Tuning a nanobody against a bacterial cupin protein

The target is a putative cupin domain-containing protein from Pseudomonadota, possibly one domain of a longer chain. Its site spans strands and loops, mixing aromatic side chains with charged ones.

Target sequence: MSGNLFAGLPSAPEADEHFEQLHAGAGVRIERIVSTGQCSPPGFWYEQPDDEWVVLLSGSAQLRLADEAAPRMLRPGDWVFIPARARHRVEATDPEQVSVWLAVHLPAATV

Starting nanobody: QVQLVESGGGLVQAGGSLRLSCAASGFTSNDPAMGWYRQAPGKQRELVAAISHHGRIMYADFVEGRFTISRGNAKNTVYLQMNSLSVEDTAVYYCATDKGTYIVFRADYWGQGTQVTVSS

Backbone model:
Amino acid sequence: MSGNLFAGLPSAPEADEHFEQLHAGAGVRIERIVSTGQCSPPGFWYEQPDDEWVVLLSGSAQLRLADEAAPRMLRPGDWVFIPARARHRVEATDPEQVSVWLAVHLPAATV
Amino acid sequence: QVQLVESGGGLVQAGGSLRLSCAASGFTSNDPAMGWYRQAPGKQRELVAAISHHGRIMYADFVEGRFTISRGNAKNTVYLQMNSLSVEDTAVYYCATDKGTYIVFRADYWGQGTQVTVSS
Repeated sequence: MSGNLFAGLPSAPEADEHFEQLHAGAGVRIERIVSTGQCSPPGFWYEQPDDEWVVLLSGSAQLRLADEAAPRMLRPGDWVFIPARARHRVEATDPEQVSVWLAVHLPAATV
Repeated sequence: QVQLVESGGGLVQAGGSLRLSCAASGFTSNDPAMGWYRQAPGKQRELVAAISHHGRIMYADFVEGRFTISRGNAKNTVYLQMNSLSVEDTAVYYCATDKGTYIVFRADYWGQGTQVTVSS
């Protein structure tokens, strides 16, 4: 099975981000995320039980980790490792370009 | 038709714990997006925690690591483990769900609610 991460992208802004699971197995999940200018609502944080490795492939984003004073400014090619249970939110995504992310979720490291 | 049934509410002393459960039925999907909202007297209903169709989890700021949402073995069941409860957590807690692939910030279906009361 194969595909292209830039195929089937929206032609106009949408209310919600699109999440597509590309593969899952052995505790690993791989997903594509497509943003058309969305951001996390004020006062809400993602916090996952698994580790997440995420790369931005197009567009731009501002990713905020709760223990950091300022968001990280992401451009295509930038990746971030988000440890299990680390609180994070997306403060902005590109308002004029589709932002495409690839996320890999991994079981948290054993003790 | 879609039905949401909450359980696990009650009276607890500050610092204590409760576990809420919600069972959803009547969906065509195996993994509906599900979440917990709460409403204290005189306040608007607010999202506490949610788990999306794809397993993404989010929490409100005020949770501060005290609560954990999880999905049961039957993927139509979610739990809210609430630890270190304070009087400010007193509210009616509602299970909610969304027809979409994830709960964003609206819910299409609601349970009847379960009362959580935290005494000092």

Both chains are numbered sequentially, with no antibody numbering scheme. Every structure and outcome here is a model's prediction rather than a measurement.

At the start, the binder's CDR2 and the framework just after it pair backbone to backbone with target Gly43, Trp45 and Glu47. Binder Arg56 reaches target Glu31 and Glu52, while Tyr102 in CDR3 lies against target Phe19. Each candidate makes two swaps in the template, meaning the best design so far.

Problem: Any predicted binding penalty from Y59H and V104L?

Solution: Yes, a large one. In the template, Tyr59 of CDR2 pairs its backbone with target Trp45 and leans on target Glu47, while Val104 of CDR3 has no steady contact. The smaller histidine may cover Glu47 less well, but the candidate cannot be placed reliably, so that is a guess.

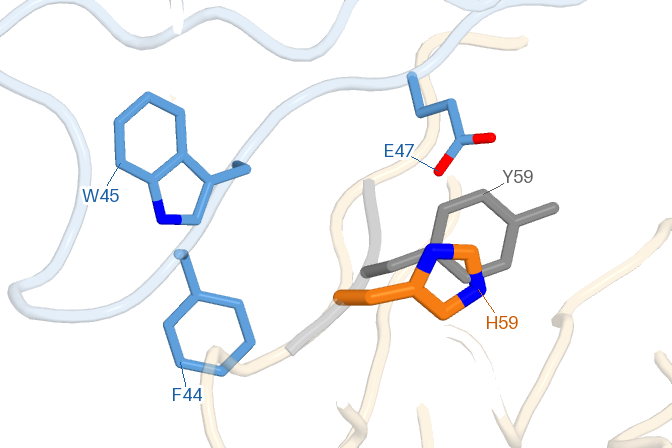
Y59H, with the old side chain in gray, the new in orange, and target Phe44, Trp45 and Glu47 in blue. These views use one predicted model apiece and draw its polar contacts as dashes; the description keeps to bonds found in a majority of the models.

Problem: If we make R56T and Y59H, do we lose predicted affinity?

Solution: Yes, it falls sharply. Binder Arg56 rests on target Phe19 and forms salt bridges with target Glu31 and Glu52, which a short, neutral threonine cannot do. No dependable pose emerges, and with Tyr59 also replaced, the blame cannot be divided.

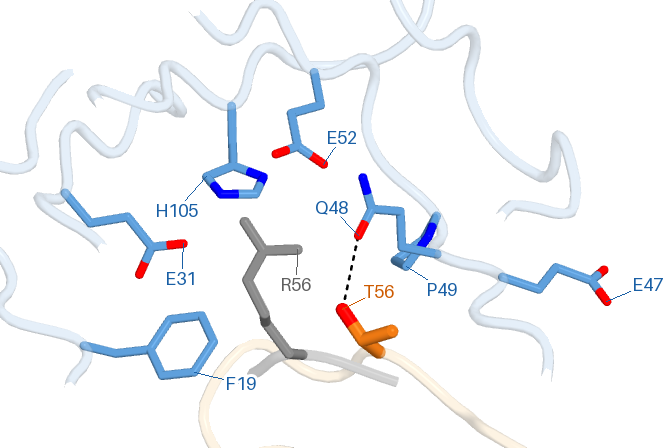
R56T near target Phe19, Glu31 and Glu52.

Problem: Does the R56K, I57V candidate lose modelled affinity?

Solution: Yes, affinity is lost. Lysine keeps the positive charge, and valine could in principle keep binder Ile57's backbone bonds to target Glu47 and Gln48. Yet the pose is uncertain. Perhaps arginine's broad, flat tip spans the target's glutamates better than lysine's amine.

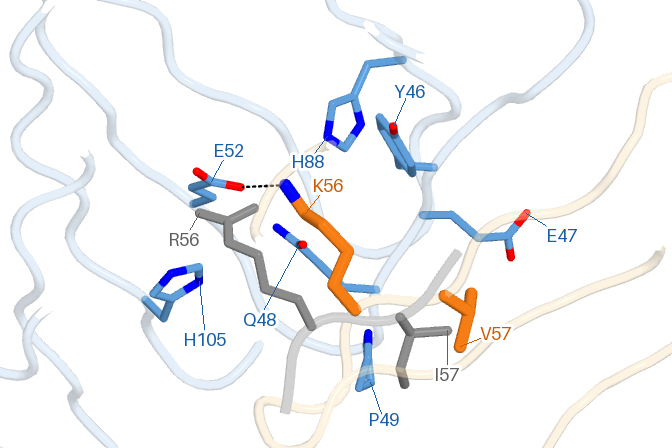
R56K and I57V beside target Glu47, Gln48 and Glu52.

Problem: In which direction do R56S and F105N shift predicted affinity?

Solution: Downward. Binder Ser56 sits against target Tyr46, without arginine's salt bridges or its contact with target Phe19. In CDR3, Asn105 only grazes target Asp16, where Phe105 has no steady partner. The missing charge pairing is the likelier cause.

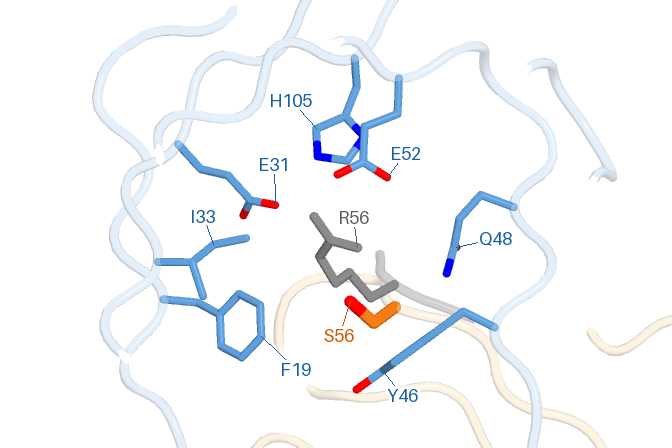
R56S among target Phe19, Glu31, Tyr46 and Glu52.

Problem: Is the target expected to be bound less tightly after I57E and M58W?

Solution: Yes, far less tightly. Glutamate brings a negative charge to a binder position paired with target Glu47, and tryptophan adds bulk where binder Met58 meets target Tyr46. Repulsion and crowding are both plausible, though there is no trustworthy pose to check.

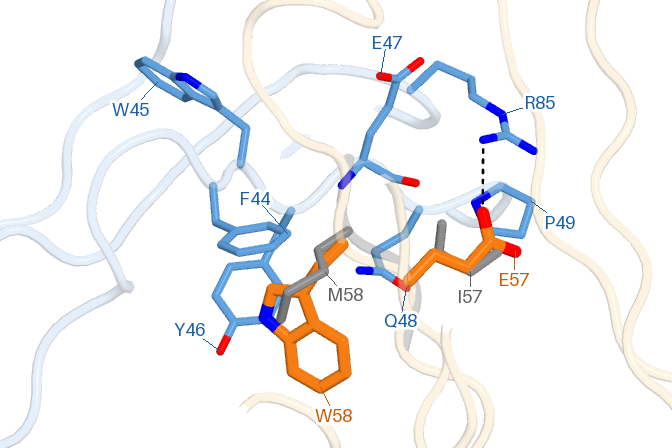
I57E and M58W along target Phe44, Tyr46 and Glu47.

Problem: Do R56P and Y102F make a better or a worse predicted binder?

Solution: A much worse one. Proline removes Arg56's charge and constrains the CDR2 backbone. Phenylalanine drops the hydroxyl of binder Tyr102, which lies against target Asp16, Glu17 and Phe19. Proline seems the harsher change, but the new contacts are unresolved.

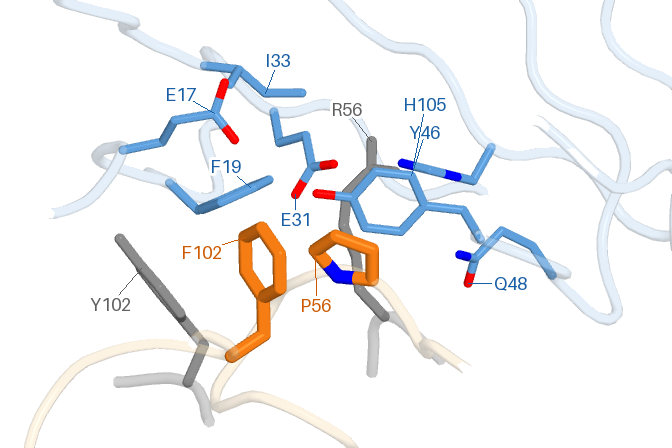
R56P and Y102F with target Glu17, Phe19 and Glu31.

Problem: Any computed binding penalty from I57R and M58L?

Solution: None; it's a large bonus. Binder Arg57 keeps the backbone bonds to target Glu47 and Gln48 and adds packing against target Pro49. Where methionine meets only target Tyr46, Leu58 also reaches Phe44 and Trp45, suggesting that a branched hydrophobic side chain suits this aromatic stretch. Either swap may drive the gain, and both enter the template.

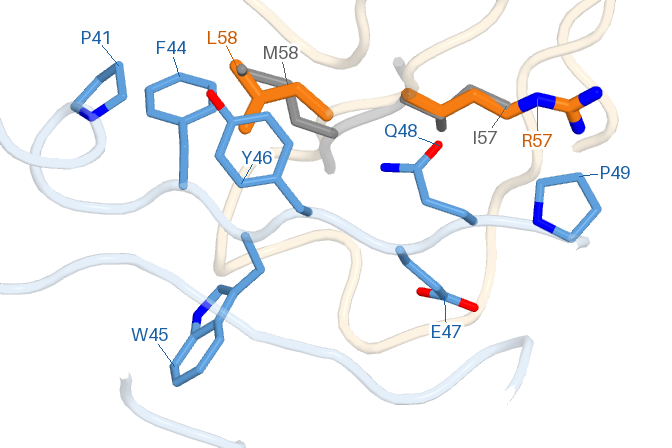
I57R and M58L beside target Phe44, Trp45, Tyr46 and Pro49.

Problem: If we make R56W and L58K, do we lose modelled affinity?

Solution: Yes, a great deal. Tryptophan cannot reproduce the salt bridges of binder Arg56, which in this template also hydrogen bonds to target His105. Lysine puts a charge where Leu58 covers the target's aromatic stretch. Both look like mismatches, although the candidate finds no convincing position.

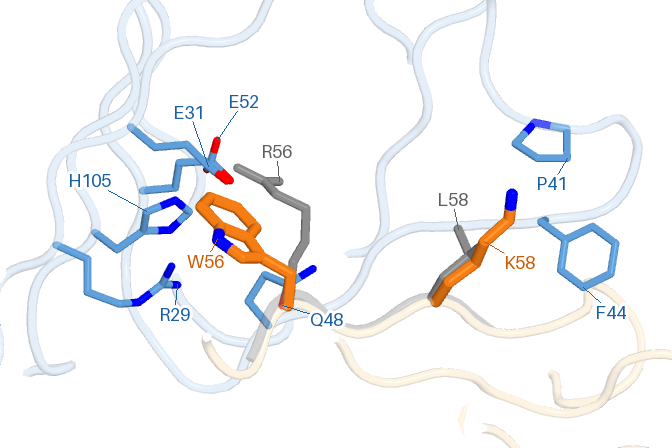
R56W and L58K laid onto the template's pose, near target Glu31, Phe44 and Glu52.

Problem: Does the Y102S, F105A candidate lose predicted affinity?

Solution: No, it is roughly preserved. Binder Tyr102's contact with target Phe19 gives way to serine brushing target Asp16, and Ala105 loses the packing Phe105 now has on target Pro41 and Phe44. Binder Val104 settles against Pro41, perhaps compensating. These rings appear dispensable, but without a gain the template stays.

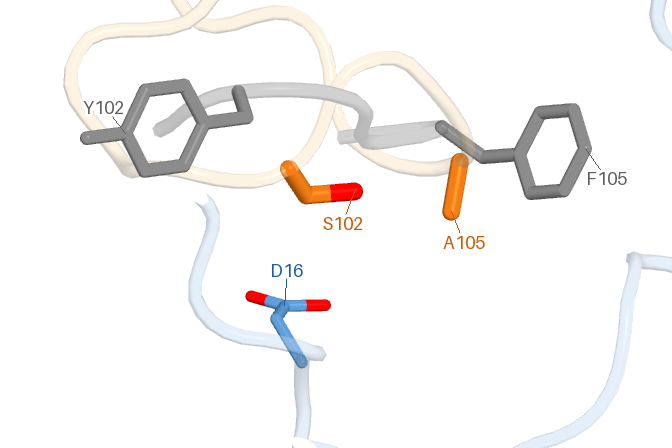
Y102S and F105A near target Asp16, with the old binder laid onto the new pose.

Problem: Which way do R56S and R57P move expected affinity?

Solution: Steeply downward. Serine forfeits the salt bridges to target Glu31 and Glu52. Proline lacks a backbone amide hydrogen, so it may break binder position 57's pairing with target Glu47. Without a reliable pose, both explanations remain inferences.

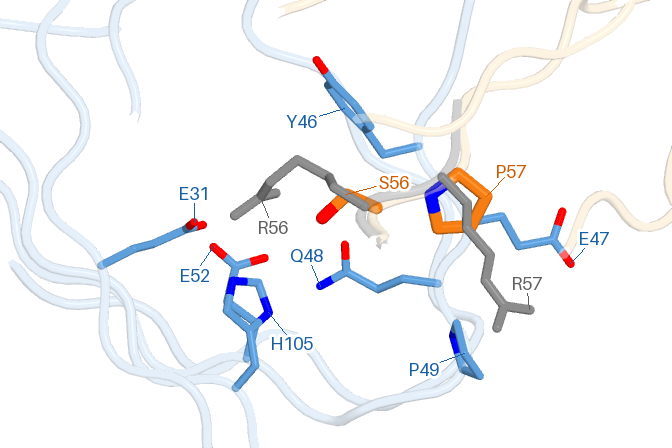
R56S and R57P with target Glu31, Glu47 and Glu52.

Problem: Is the target predicted to be held less tightly after R57T and F105I?

Solution: Yes, much less tightly. Binder Thr57 keeps the backbone bonds and adds hydrogen bonds to target Glu47 and Gln48, but loses target Pro49. Binder Ile105 leaves target Phe44 and only skims Pro41. The extra hydrogen bonds apparently do not repay the lost packing.

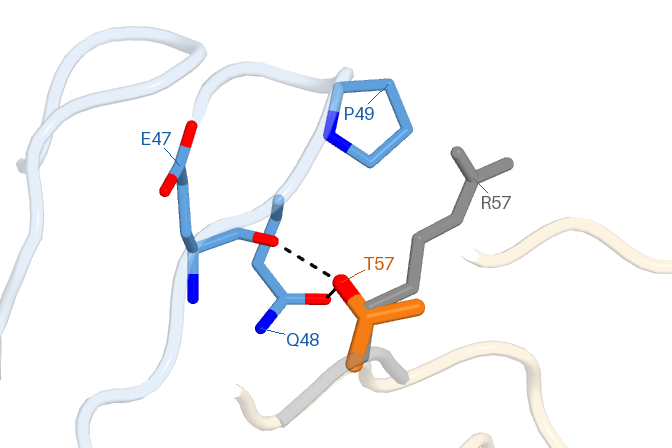
R57T beside target Glu47, Gln48 and Pro49.

Problem: Do H53Y and F105I give a better or a worse binder in the model?

Solution: A better one, and both swaps join the template. Neither histidine nor tyrosine at CDR2 position 53 touches the target steadily, and Ile105 keeps target Pro41 while losing Phe44. The contacts do not explain the gain. It does hint that R57T is the previous candidate's main liability.

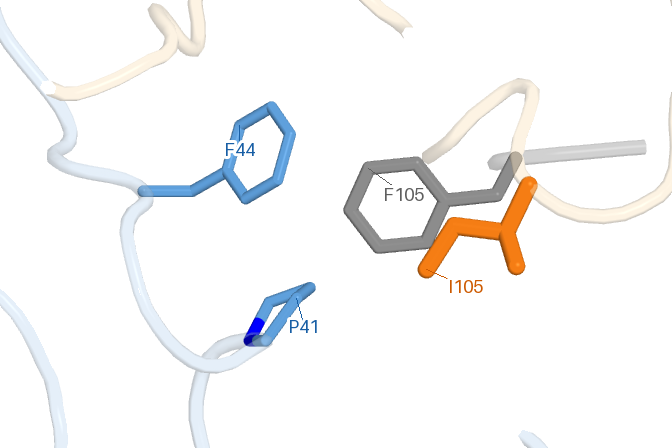
F105I next to target Pro41 and Phe44.

Problem: Any expected binding penalty from R57Q and Y59T?

Solution: Yes, a heavy one. Backbone pairing with target Glu47 and Trp45 survives. However, binder Gln57 loses the bond to target Gln48 and the contact with Pro49, and binder Thr59 no longer leans on Glu47. Backbone pairing seems to need support from side chains.

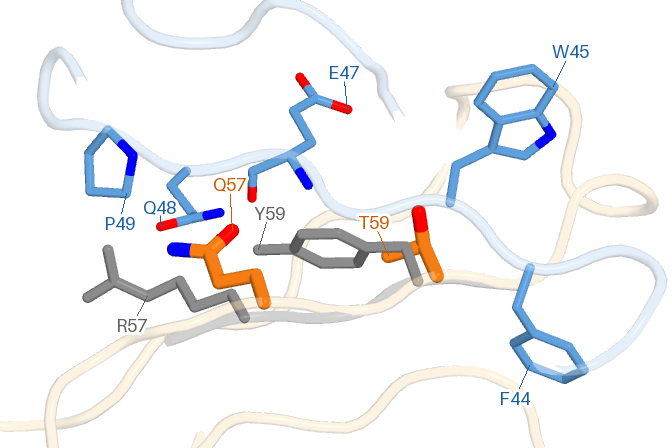
R57Q and Y59T along target Trp45, Glu47 and Pro49.

Problem: If we make Y59M and Y102V, do we lose computed affinity?

Solution: Yes, it falls. Binder Met59 keeps its backbone bond to target Trp45 but lacks tyrosine's packing on Glu47, perhaps for want of a flat ring. Val102 trades target Phe19 for Asp16. A new contact between binder Leu58 and target Pro41 does not rescue the candidate.

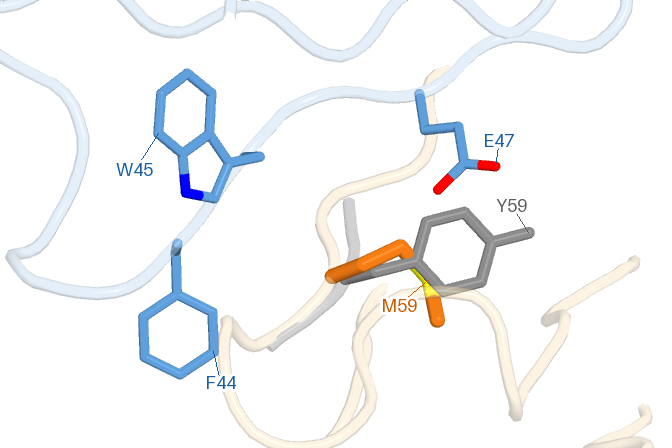
Y59M with target Phe44, Trp45 and Glu47.

Problem: Does the R56H, Y102N candidate lose predicted affinity?

Solution: Yes, it does. Binder His56 still meets target Phe19 and hydrogen bonds to Glu31, but the salt bridges and the contacts with target Tyr46 and His105 vanish. Asn102 stays on Phe19, while binder His54 loses its hold on target Gln21. Shorter and mostly neutral, histidine is probably a weak substitute in this acidic spot.

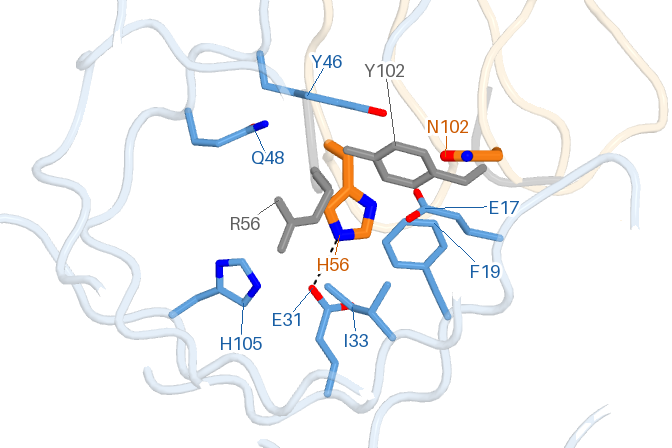
R56H and Y102N near target Phe19, Glu31 and His105.

Problem: In which direction do T101R and I103P shift modelled affinity?

Solution: Upward, and both CDR3 swaps are carried forward. Arg101, like threonine, only brushes target Asp16, and Pro103 exchanges isoleucine's packing on target Pro41 for glancing contacts with Pro41 and Asp16. Binder Leu58 gains Pro41, while binder Asp98 comes near the like-charged Asp16. The contacts give no clear reason; proline may stiffen the loop, or arginine may offset nearby negative charge.

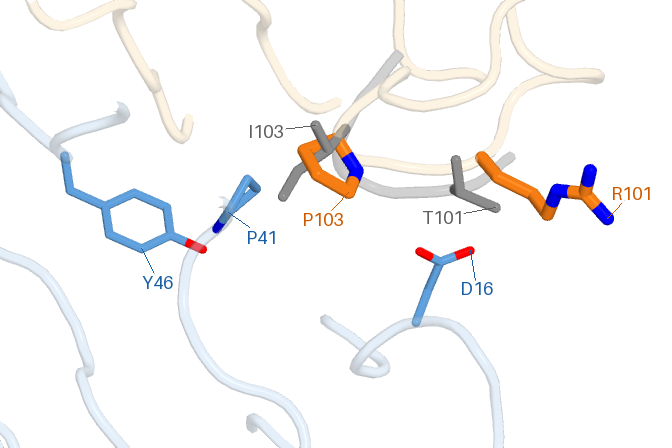
T101R and I103P with target Asp16, Pro41 and Tyr46.

Problem: Is the target expected to be bound less tightly after H54T and R106W?

Solution: Yes, far less tightly. In CDR2, His54 packs against and hydrogen bonds to target Gln21, with a backbone bond to target Arg29; Thr54 makes only faint contacts. In CDR3, Trp106 loses arginine's salt bridge to target Asp16, and Ile105 slips off target Pro41. New contacts from binder Tyr53 to target Phe19's backbone and from binder Arg101 to Asp16 apparently cannot compensate.

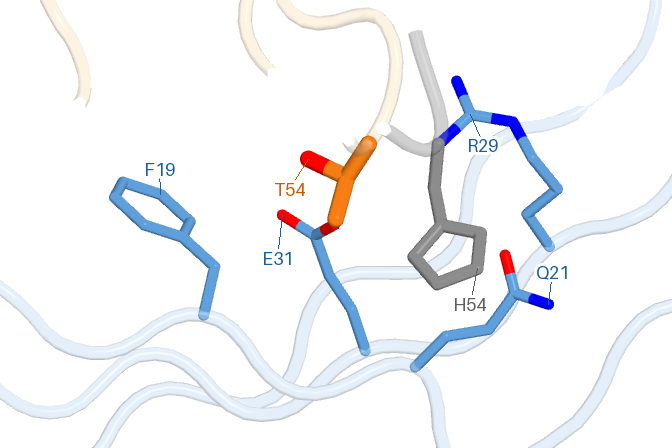
H54T among target Phe19, Gln21, Arg29 and Glu31.

Problem: Do R56Y and L58W make the predicted binder better or worse?

Solution: Much worse. Tyrosine offers no charge to target Glu31 and Glu52, and tryptophan may be too large for leucine's place against target Pro41, Phe44, Trp45 and Tyr46. The modelled complex is too uncertain to confirm either idea.

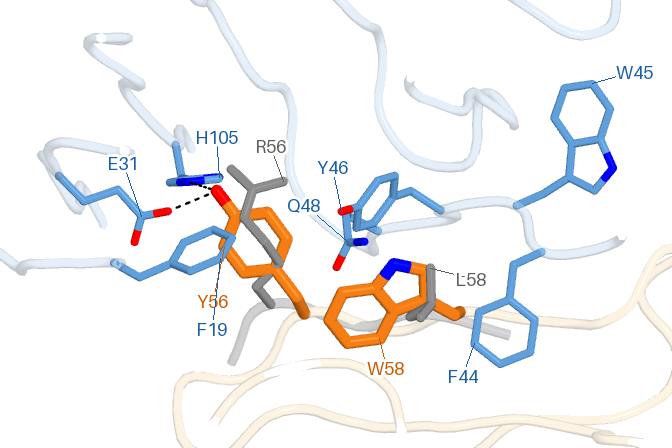
R56Y and L58W beside target Glu31, Phe44 and Tyr46.

The best design carries H53Y, I57R, M58L, T101R, I103P and F105I. It is predicted to bind far better than the start, with a confidently modelled interface.

Final sequence: QVQLVESGGGLVQAGGSLRLSCAASGFTSNDPAMGWYRQAPGKQRELVAAISYHGRRLYADFVEGRFTISRGNAKNTVYLQMNSLSVEDTAVYYCATDKGRYPVIRADYWGQGTQVTVSS

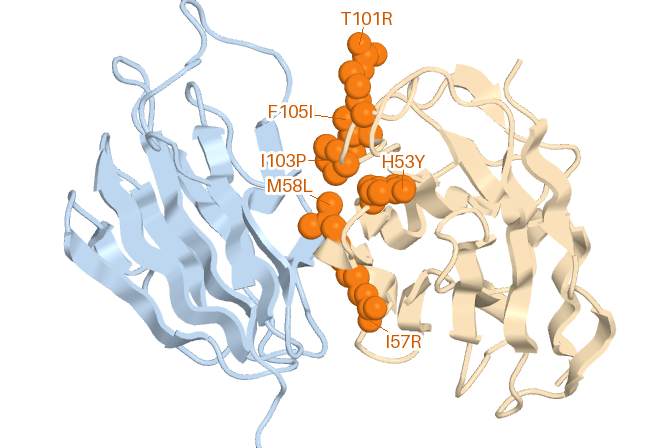
The final complex, with the target pale blue, the binder pale orange and the side chains changed from the start as orange spheres.

The predictions favor a binder anchored by CDR2, its backbone paired with target Trp45 and Glu47. In the neighboring framework, which no candidate alters, Leu47 and Ala60 cover target Phe44 and Asp61 forms a salt bridge with target Arg87. Because swaps come in pairs, preferences at single positions are inferences. The clearest is arginine at binder position 56, facing target Glu31 and Glu52: every candidate replacing it fares worse, even with lysine. Around it, the favored residues are Arg57 reaching target Pro49, a medium-sized hydrophobic Leu58 on the aromatic stretch, Tyr59 over target Glu47 and His54 bonding to target Gln21.

CDR3 looks more forgiving, though a positive residue at 106 facing target Asp16 seems worth keeping. The predictions argue against proline at binder positions 56 and 57, acidic or neutral polar side chains at 57, bulk or charge at 58, and giving up the tyrosine at 59.